# Mutating a minibinder against bacterial dihydrofolate reductase

The target is bacterial dihydrofolate reductase: MVAALGRNRVIGRAGALPWHLPVDLAHFKRLTRKGVLLMGRRTWESIGCRPLPGRRILVLSSRSSLPGEGAEQVASLDQALELCRGLERLWVAGGQTVYEECLPRATGLELTRVELAPPGDAFFPEFDERQWVLEEERPHAADERNPLDCRFQRWRRPA

The starting minibinder is: NYREERDAGFARFMLRGFNFDEKAIARISIKSLRKVAKEADKWWAGEISDESLIKFMDEIIAQ

Predicted structure:
Amino acid sequence: MVAALGRNRVIGRAGALPWHLPVDLAHFKRLTRKGVLLMGRRTWESIGCRPLPGRRILVLSSRSSLPGEGAEQVASLDQALELCRGLERLWVAGGQTVYEECLPRATGLELTRVELAPPGDAFFPEFDERQWVLEEERPHAADERNPLDCRFQRWRRPA
Amino acid sequence: NYREERDAGFARFMLRGFNFDEKAIARISIKSLRKVAKEADKWWAGEISDESLIKFMDEIIAQ
Repeated sequence: MVAALGRNRVIGRAGALPWHLPVDLAHFKRLTRKGVLLMGRRTWESIGCRPLPGRRILVLSSRSSLPGEGAEQVASLDQALELCRGLERLWVAGGQTVYEECLPRATGLELTRVELAPPGDAFFPEFDERQWVLEEERPHAADERNPLDCRFQRWRRPA
Repeated sequence: NYREERDAGFARFMLRGFNFDEKAIARISIKSLRKVAKEADKWWAGEISDESLIKFMDEIIAQ
């Protein structure tokens, strides 16, 4: 799973991110290169209902169709996992409901801890850190283009 | 035109992600937003650097 979250676990407010950090967007781009992304309908809409070049996009939705072009609809996580059988990785890119559904099955977390606790209406699910190993943490200090400190974390669920 | 609207939406998403001001984004023409979308596609594909994209966006905002 890949996510950026505040100190209060917020990931969104009114369908948008509560911050804008170019360094985090670039981090997401590098992680997901040539990958398969699973996201909810609202997240798909937030990127303009069009594909991100070099990525295969799966949208978890129970609706009859998707807006836009270039994504594949799936009805369940099991369907997404079946489509990705034999692939190295499936990236879960949010929102809240999709993270909640996928967290029990997740083997890795790529978390950006944003040093802010803003108001929000969407949150990253709590997870029991005792069941996970923090493999790496890299700080990024605020700069002229990135107004907030953040930390890039890689977590792994032991086998 | 749905494609034009989607390209514009994607471009605004990208400009917000690079922390450009909402008022500045709001005054960009649809034609220029589509140029941003095309340049952002290159960035996602790994064809241009972060700095190259930022410079292009700065130039669009300055118009």

Every structure and binding outcome here is a computed prediction, with nothing measured.

## 1. R16K + I48L + I54M

Is R16K + I48L + I54M a favorable change? It is predicted to be neutral, so the starting design remains the incumbent. Lys16 keeps the backbone hydrogen bond that Arg16 makes to the target's His20. Leu48 still only grazes target Lys29, and Met54 rests against target Arg145 as Ile54 does. These conservative swaps seem to do the same jobs.

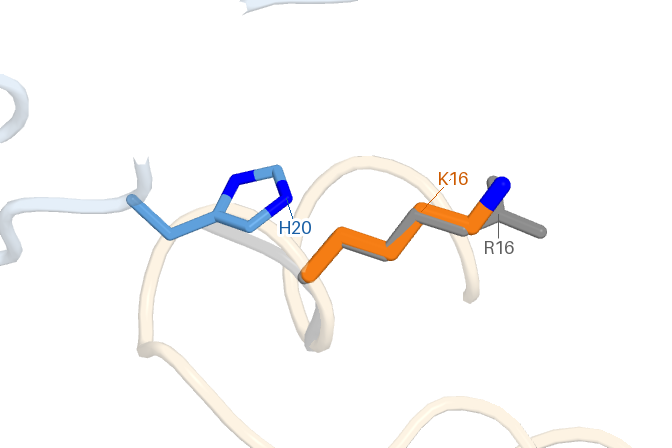
R16K beside target His20, with the old side chain gray, the new one orange and the target blue. Only one of the repeated predictions is pictured each time, with dashes for its possible hydrogen bonds; the description keeps to bonds found in a majority of the models.

## 2. R6M + G9Q

Would R6M + G9Q be worth keeping? Not especially, as predicted binding barely changes. Met6 still lies against the target's Cys49 and Gly68 but, being uncharged, loses the salt bridge to Glu69. The binder's Arg3 picks up that pairing, which may compensate. Gln9 adds packing on target Gly48, to no apparent benefit.

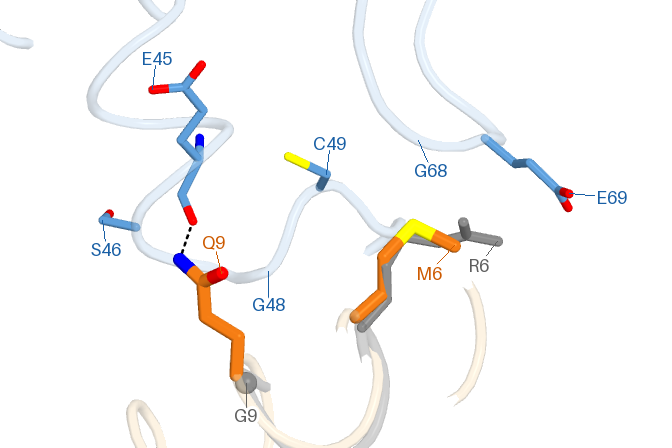
R6M and G9Q with target Glu45, Ser46, Gly48, Cys49, Gly68 and Glu69.

## 3. F13Y + F18L + D41N

Does F13Y + F18L + D41N leave binding unchanged? No, modelled binding goes down. Tyr13 adds contact with target Ser46, and Leu18 gains a backbone hydrogen bond to target Arg145. However, Asn41 lacks the charge for Asp41's salt bridge to target Arg50, and the binder's Phe10 loses touch with target Leu52. The missing charge is a plausible culprit, though it isn't tested alone.

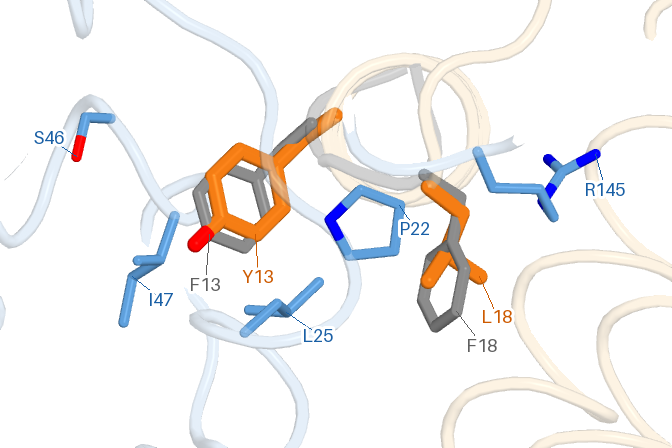
F18L and F13Y with target Pro22, Leu25, Ser46, Ile47 and Arg145.

## 4. W43E + E51F

Does W43E + E51F favor binding? No, the prediction is far worse, and the mutant cannot be placed reliably on the target. In the incumbent, Trp43 covers the target's Leu25, Ala26 and Lys29, while Glu51 has no consistent partner. Trading a broad ring for a carboxylate on that largely nonpolar surface is the likelier cause.

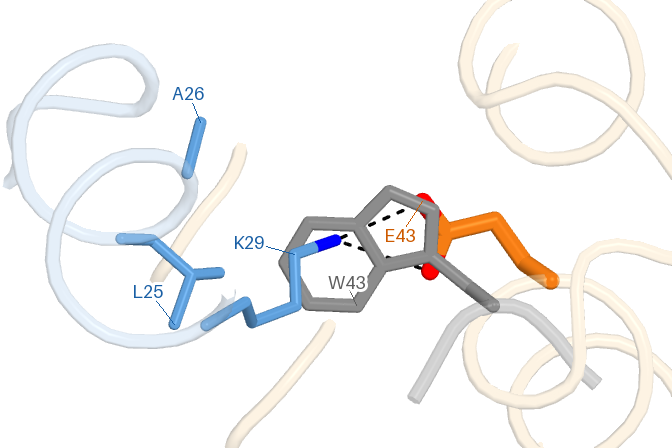
W43E with target Leu25, Ala26 and Lys29.

## 5. M14V + W43Y + A45I

If M14V + W43Y + A45I were adopted, would it earn its place? No, predicted binding declines. Tyr43 keeps the packing and backbone hydrogen bond with target Lys29 but no longer covers Leu25 or Ala26. The shorter Val14 also retreats from Leu25. Ile45 gains packing on target Pro53, which may not make up for that thinner coverage.

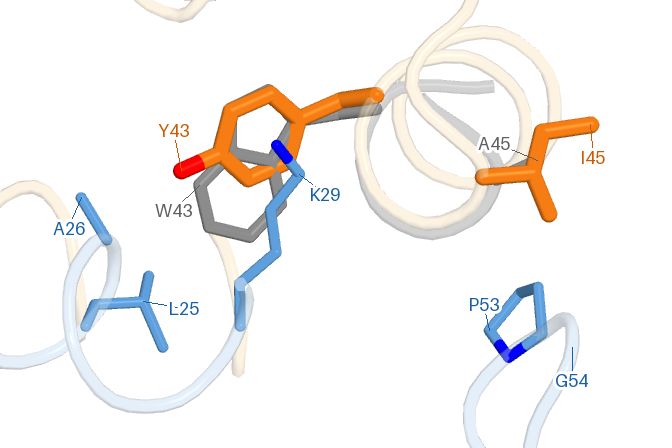
W43Y and A45I with target Leu25, Ala26, Lys29, Pro53 and Gly54.

## 6. F18L + D50E

Is binding the same with F18L + D50E? No, predicted binding goes up, and this mutant becomes the incumbent. Leu18 packs on the target's Pro22 and Leu25 as Phe18 does, and both Leu18 and the binder's Asn19 gain backbone-mediated hydrogen bonds with target Arg145. Glu50, like Asp50, only skims the surface.

Leucine may let the end of the first helix settle better, though the mutations aren't separated. F18L also appears in mutant 3, suggesting its companions cause that decline.

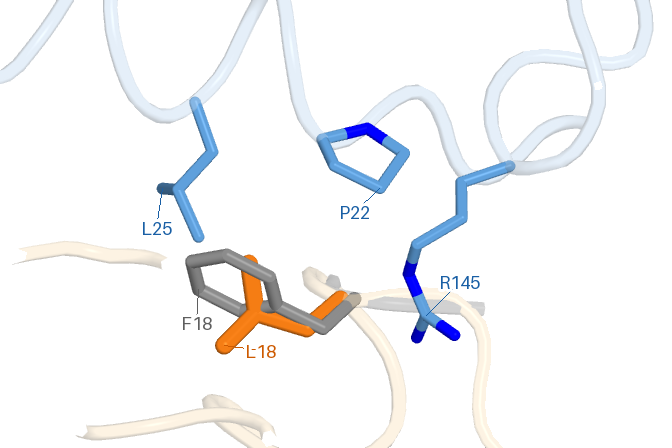
F18L with target Pro22, Leu25 and Arg145.

## 7. L18F + I54V

Is L18F + I54V good for binding? No, it is predicted to be unfavorable. The restored Phe18 keeps Leu18's contacts, including the hydrogen bond to target Arg145, and Val54 still packs on that arginine. The visible loss is between the binder's Asn19 and target Pro22. This hints that leucine's advantage lies in local fit rather than the hydrogen bond, but Val54 could contribute to the decline.

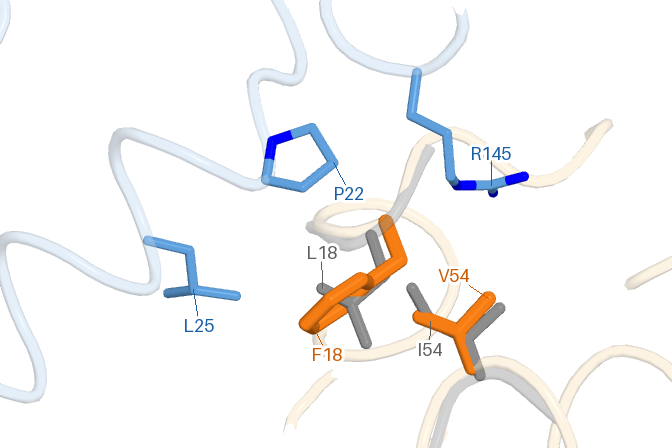
L18F and I54V with target Pro22, Leu25 and Arg145.

## 8. F13W + M14A + E50M

Would F13W + M14A + E50M be worth adopting? Not particularly, since computed binding hardly moves. Where Phe13 packs on target Ile47, the larger Trp13 also reaches Leu25, Ser46 and Leu52. Ala14 gives up Met14's contact with Leu25, and Met50 settles against target Pro22. The tryptophan may simply cover what the methionine vacates.

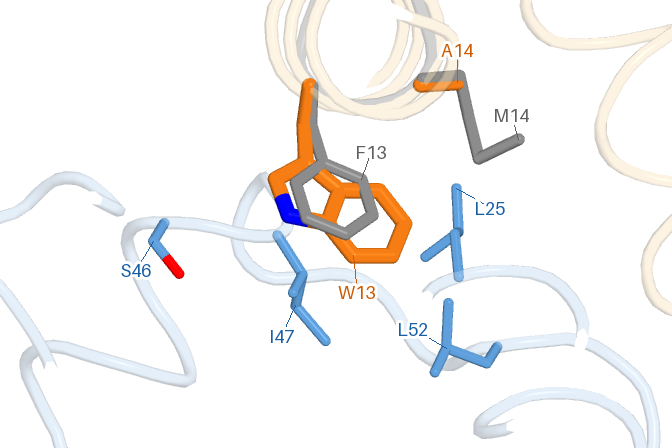
F13W and M14A with target Leu25, Ser46, Ile47 and Leu52.

## 9. R3K + R6H + I54V

Does R3K + R6H + I54V leave binding where it is? Yes, it is about the same in the prediction. His6 lies against the target's Gly48 and Cys49 without Arg6's salt bridge to Glu69, and Lys3 doesn't take over. Val54 loosens its contact with target Arg145. Both interactions look dispensable here, which points more toward Phe18 as the trouble in mutant 7.

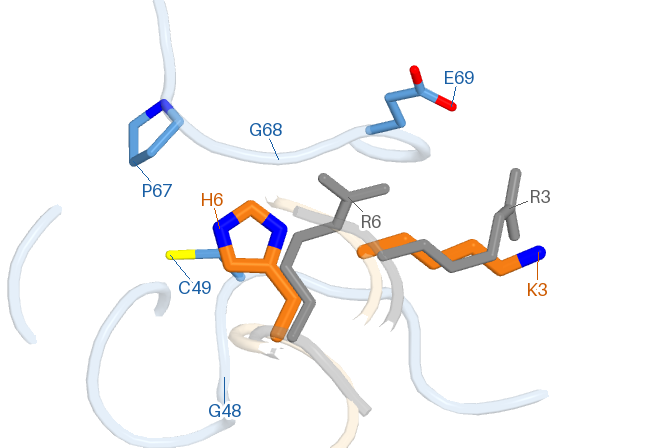
R6H and R3K with target Gly48, Cys49, Pro67, Gly68 and Glu69.

## 10. R16L + F20Y

Is R16L + F20Y a helpful change? It is expected to neither help nor harm binding. Leu16 keeps the backbone hydrogen bond to target His20 and adds packing there, while Tyr20 brushes target Arg145 as Phe20 does. Arginine, lysine and leucine all serve at binder position 16, presumably because the hydrogen bond doesn't depend on the side chain.

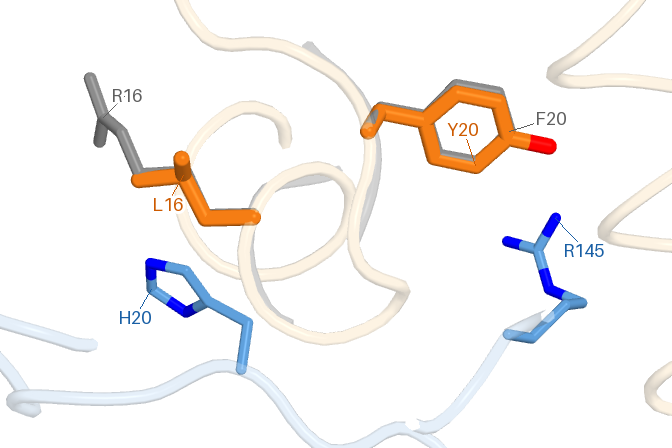
R16L and F20Y with target His20 and Arg145.

## 11. G17R + D41A + I54R

Would G17R + D41A + I54R be worth carrying forward? No, modelled binding declines. Replacing a glycine that only grazes the target, Arg17 packs on its Leu17 and Leu25 and pairs with Asp24. But Ala41 loses the salt bridge to target Arg50, and Arg54 puts positive charge beside target Arg145, even as the binder's Glu51 pairs with that residue.

Repulsion or the lost bridge could outweigh the gains. As in mutant 3, replacing Asp41 coincides with the binder's Phe10 leaving target Leu52.

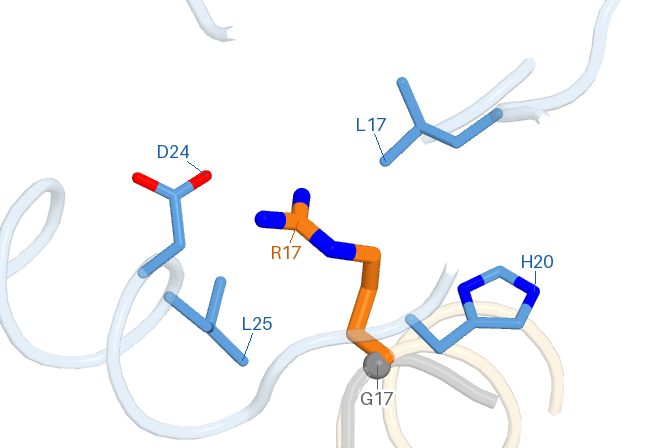
G17R with target Leu17, His20, Asp24 and Leu25.

## 12. F10A + M14A

Does binding stay the same with F10A + M14A? Yes, the prediction is essentially unchanged. Ala10 keeps contact with target Arg50 but not Leu52, and Ala14 scarcely reaches target Leu25. The binder's Phe13 now packs on Leu25, perhaps filling in. Losing Phe10's contact with Leu52 therefore seems insufficient to explain the earlier declines.

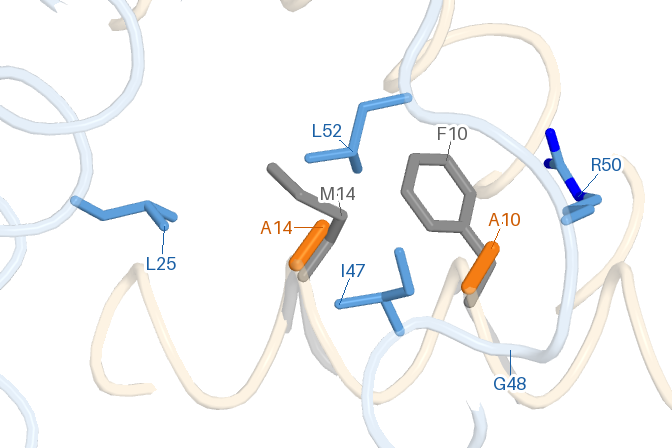
F10A and M14A with target Leu25, Ile47, Gly48, Arg50 and Leu52.

## 13. L18S + F20M + A45F

Is L18S + F20M + A45F favorable? No, predicted binding is far worse. Small, polar Ser18 loses Leu18's packing on the target's Pro22 and Leu25 and its hydrogen bond to Arg145. The binder's Asn19 lets go of Pro22 and Arg145 too. Met20 remains marginal, and Phe45 gains packing on target Pro53. Losing a hydrophobic anchor at position 18 is the most plausible explanation, though the bulk of Phe45 may also matter.

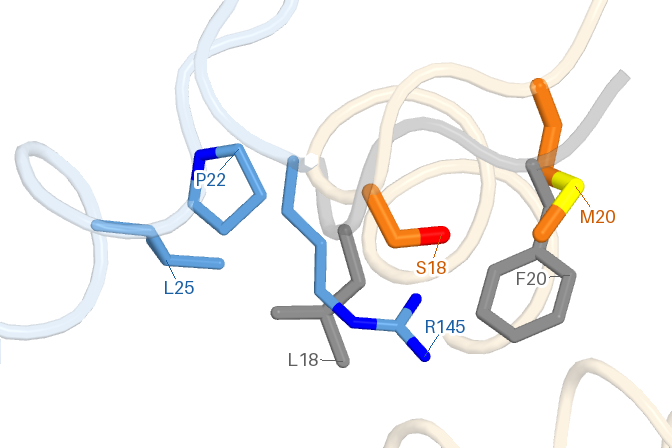
L18S and F20M with target Pro22, Leu25 and Arg145.

## 14. Y2P + F10A

If Y2P + F10A were adopted, would it pay off? Not really, as expected binding barely shifts. Neither Tyr2 nor Pro2 has a lasting target contact. Ala10 again gives up target Leu52 while staying on Arg50, where the binder's Arg6 now packs too. The ring at position 10 again looks optional.

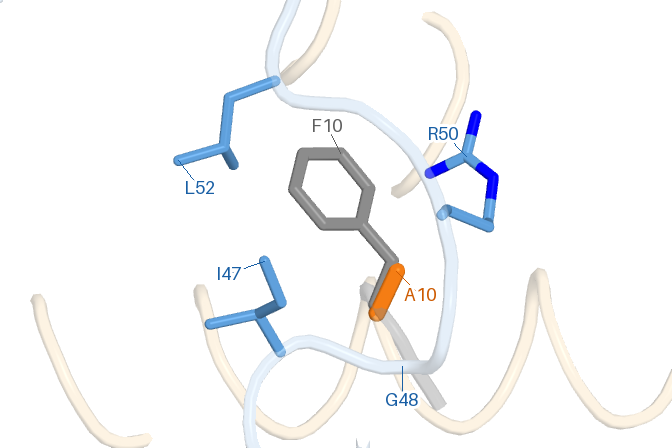
F10A with target Ile47, Gly48, Arg50 and Leu52.

## 15. Y2P + R6H + M14A

Does Y2P + R6H + M14A leave binding unchanged? No, predicted binding rises, making this the new incumbent. Pro2 stays clear of the target, His6 keeps target Cys49 but drops Gly68 and Glu69, and Ala14 eases off target Leu25. Meanwhile the binder's Phe13 gains packing on Leu25, and its Arg16 on target His20.

The first helix may seat better with smaller side chains. Yet each mutation has appeared in a neutral mutant, and the contacts don't clearly explain why this combination helps.

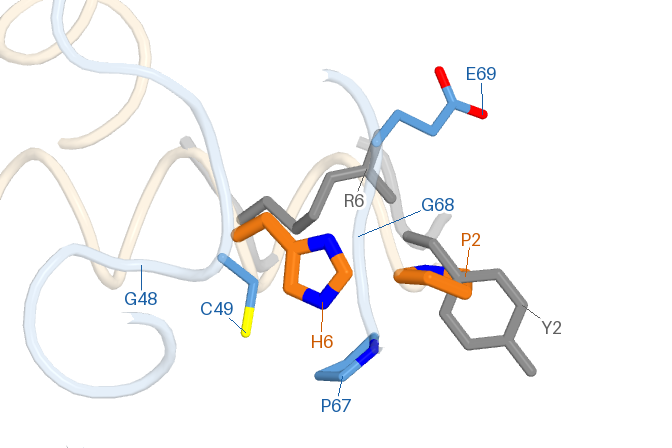
R6H and Y2P with target Gly48, Cys49, Pro67, Gly68 and Glu69.

## 16. G17N + L18E + W43N

Does G17N + L18E + W43N benefit binding? No, the prediction is far worse, with no dependable bound arrangement. In the incumbent, Leu18 and Trp43 both pack on target Leu25, and Gly17 sits close by. Making both hydrophobic residues polar probably strips that patch of its partners, although the three effects can't be separated.

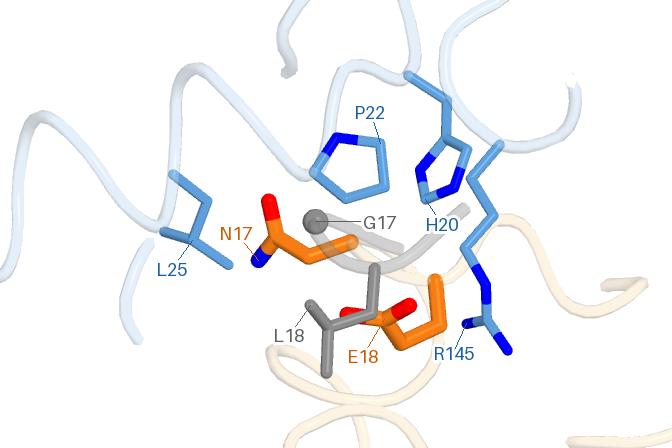
L18E and G17N with target His20, Pro22, Leu25 and Arg145.

## 17. R3Q + F20W

Would R3Q + F20W be worth keeping? No, computed binding declines. The incumbent's Arg3 forms a salt bridge with target Glu69, which neutral Gln3 loses. Trp20 presses on target Arg145, which Phe20 only brushes. Because mutant 9 tolerates having no bridge to Glu69, either the bridge matters more in this background or the bulky tryptophan fits poorly.

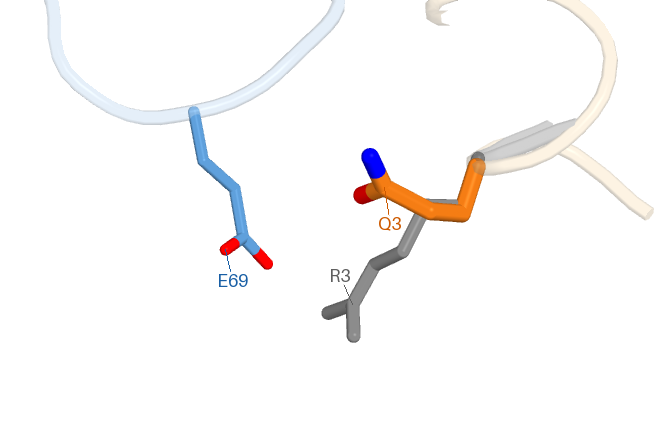
R3Q with target Glu69.

## What this target wants from a binder

The best design is mutant 15, which carries Y2P + R6H + M14A + F18L + D50E. It is predicted to bind far better than the start, with a confidently modelled interface.

Its sequence is: NPREEHDAGFARFALRGLNFDEKAIARISIKSLRKVAKEADKWWAGEISEESLIKFMDEIIAQ

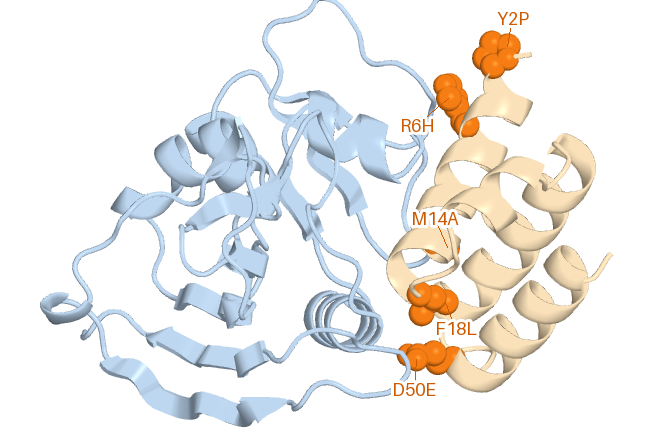
The final complex, with the target pale blue, the binder pale orange and side chains that differ from the start as orange spheres.

The predictions favor hydrophobic coverage around the target's Leu25. That means leucine at binder position 18, against Pro22 and Leu25, and tryptophan at 43, across Leu25 and Lys29. A large aromatic at 13 reaches target Ile47. The binder's Trp44 spans Leu25, Phe28, Lys29, Leu52, Pro53 and Arg55 and looks central, although it is never mutated.

Around this core, the predictions favor keeping the binder's Asp41 paired with target Arg50, as the untested Asp7 also is. Binder Asn19 hydrogen-bonds to the backbone of target Arg145, and Arg3 may be useful opposite target Glu69. Binder positions 6, 10, 14 and 16 accept varied side chains, including alanine at 10 and 14.

The clearest things to avoid are small polar or acidic residues at binder positions 18 and 43. Replacing Gly17, enlarging Ala45, or placing tryptophan at 20 or arginine at 54 also accompanies weaker predicted binding, though always alongside other mutations.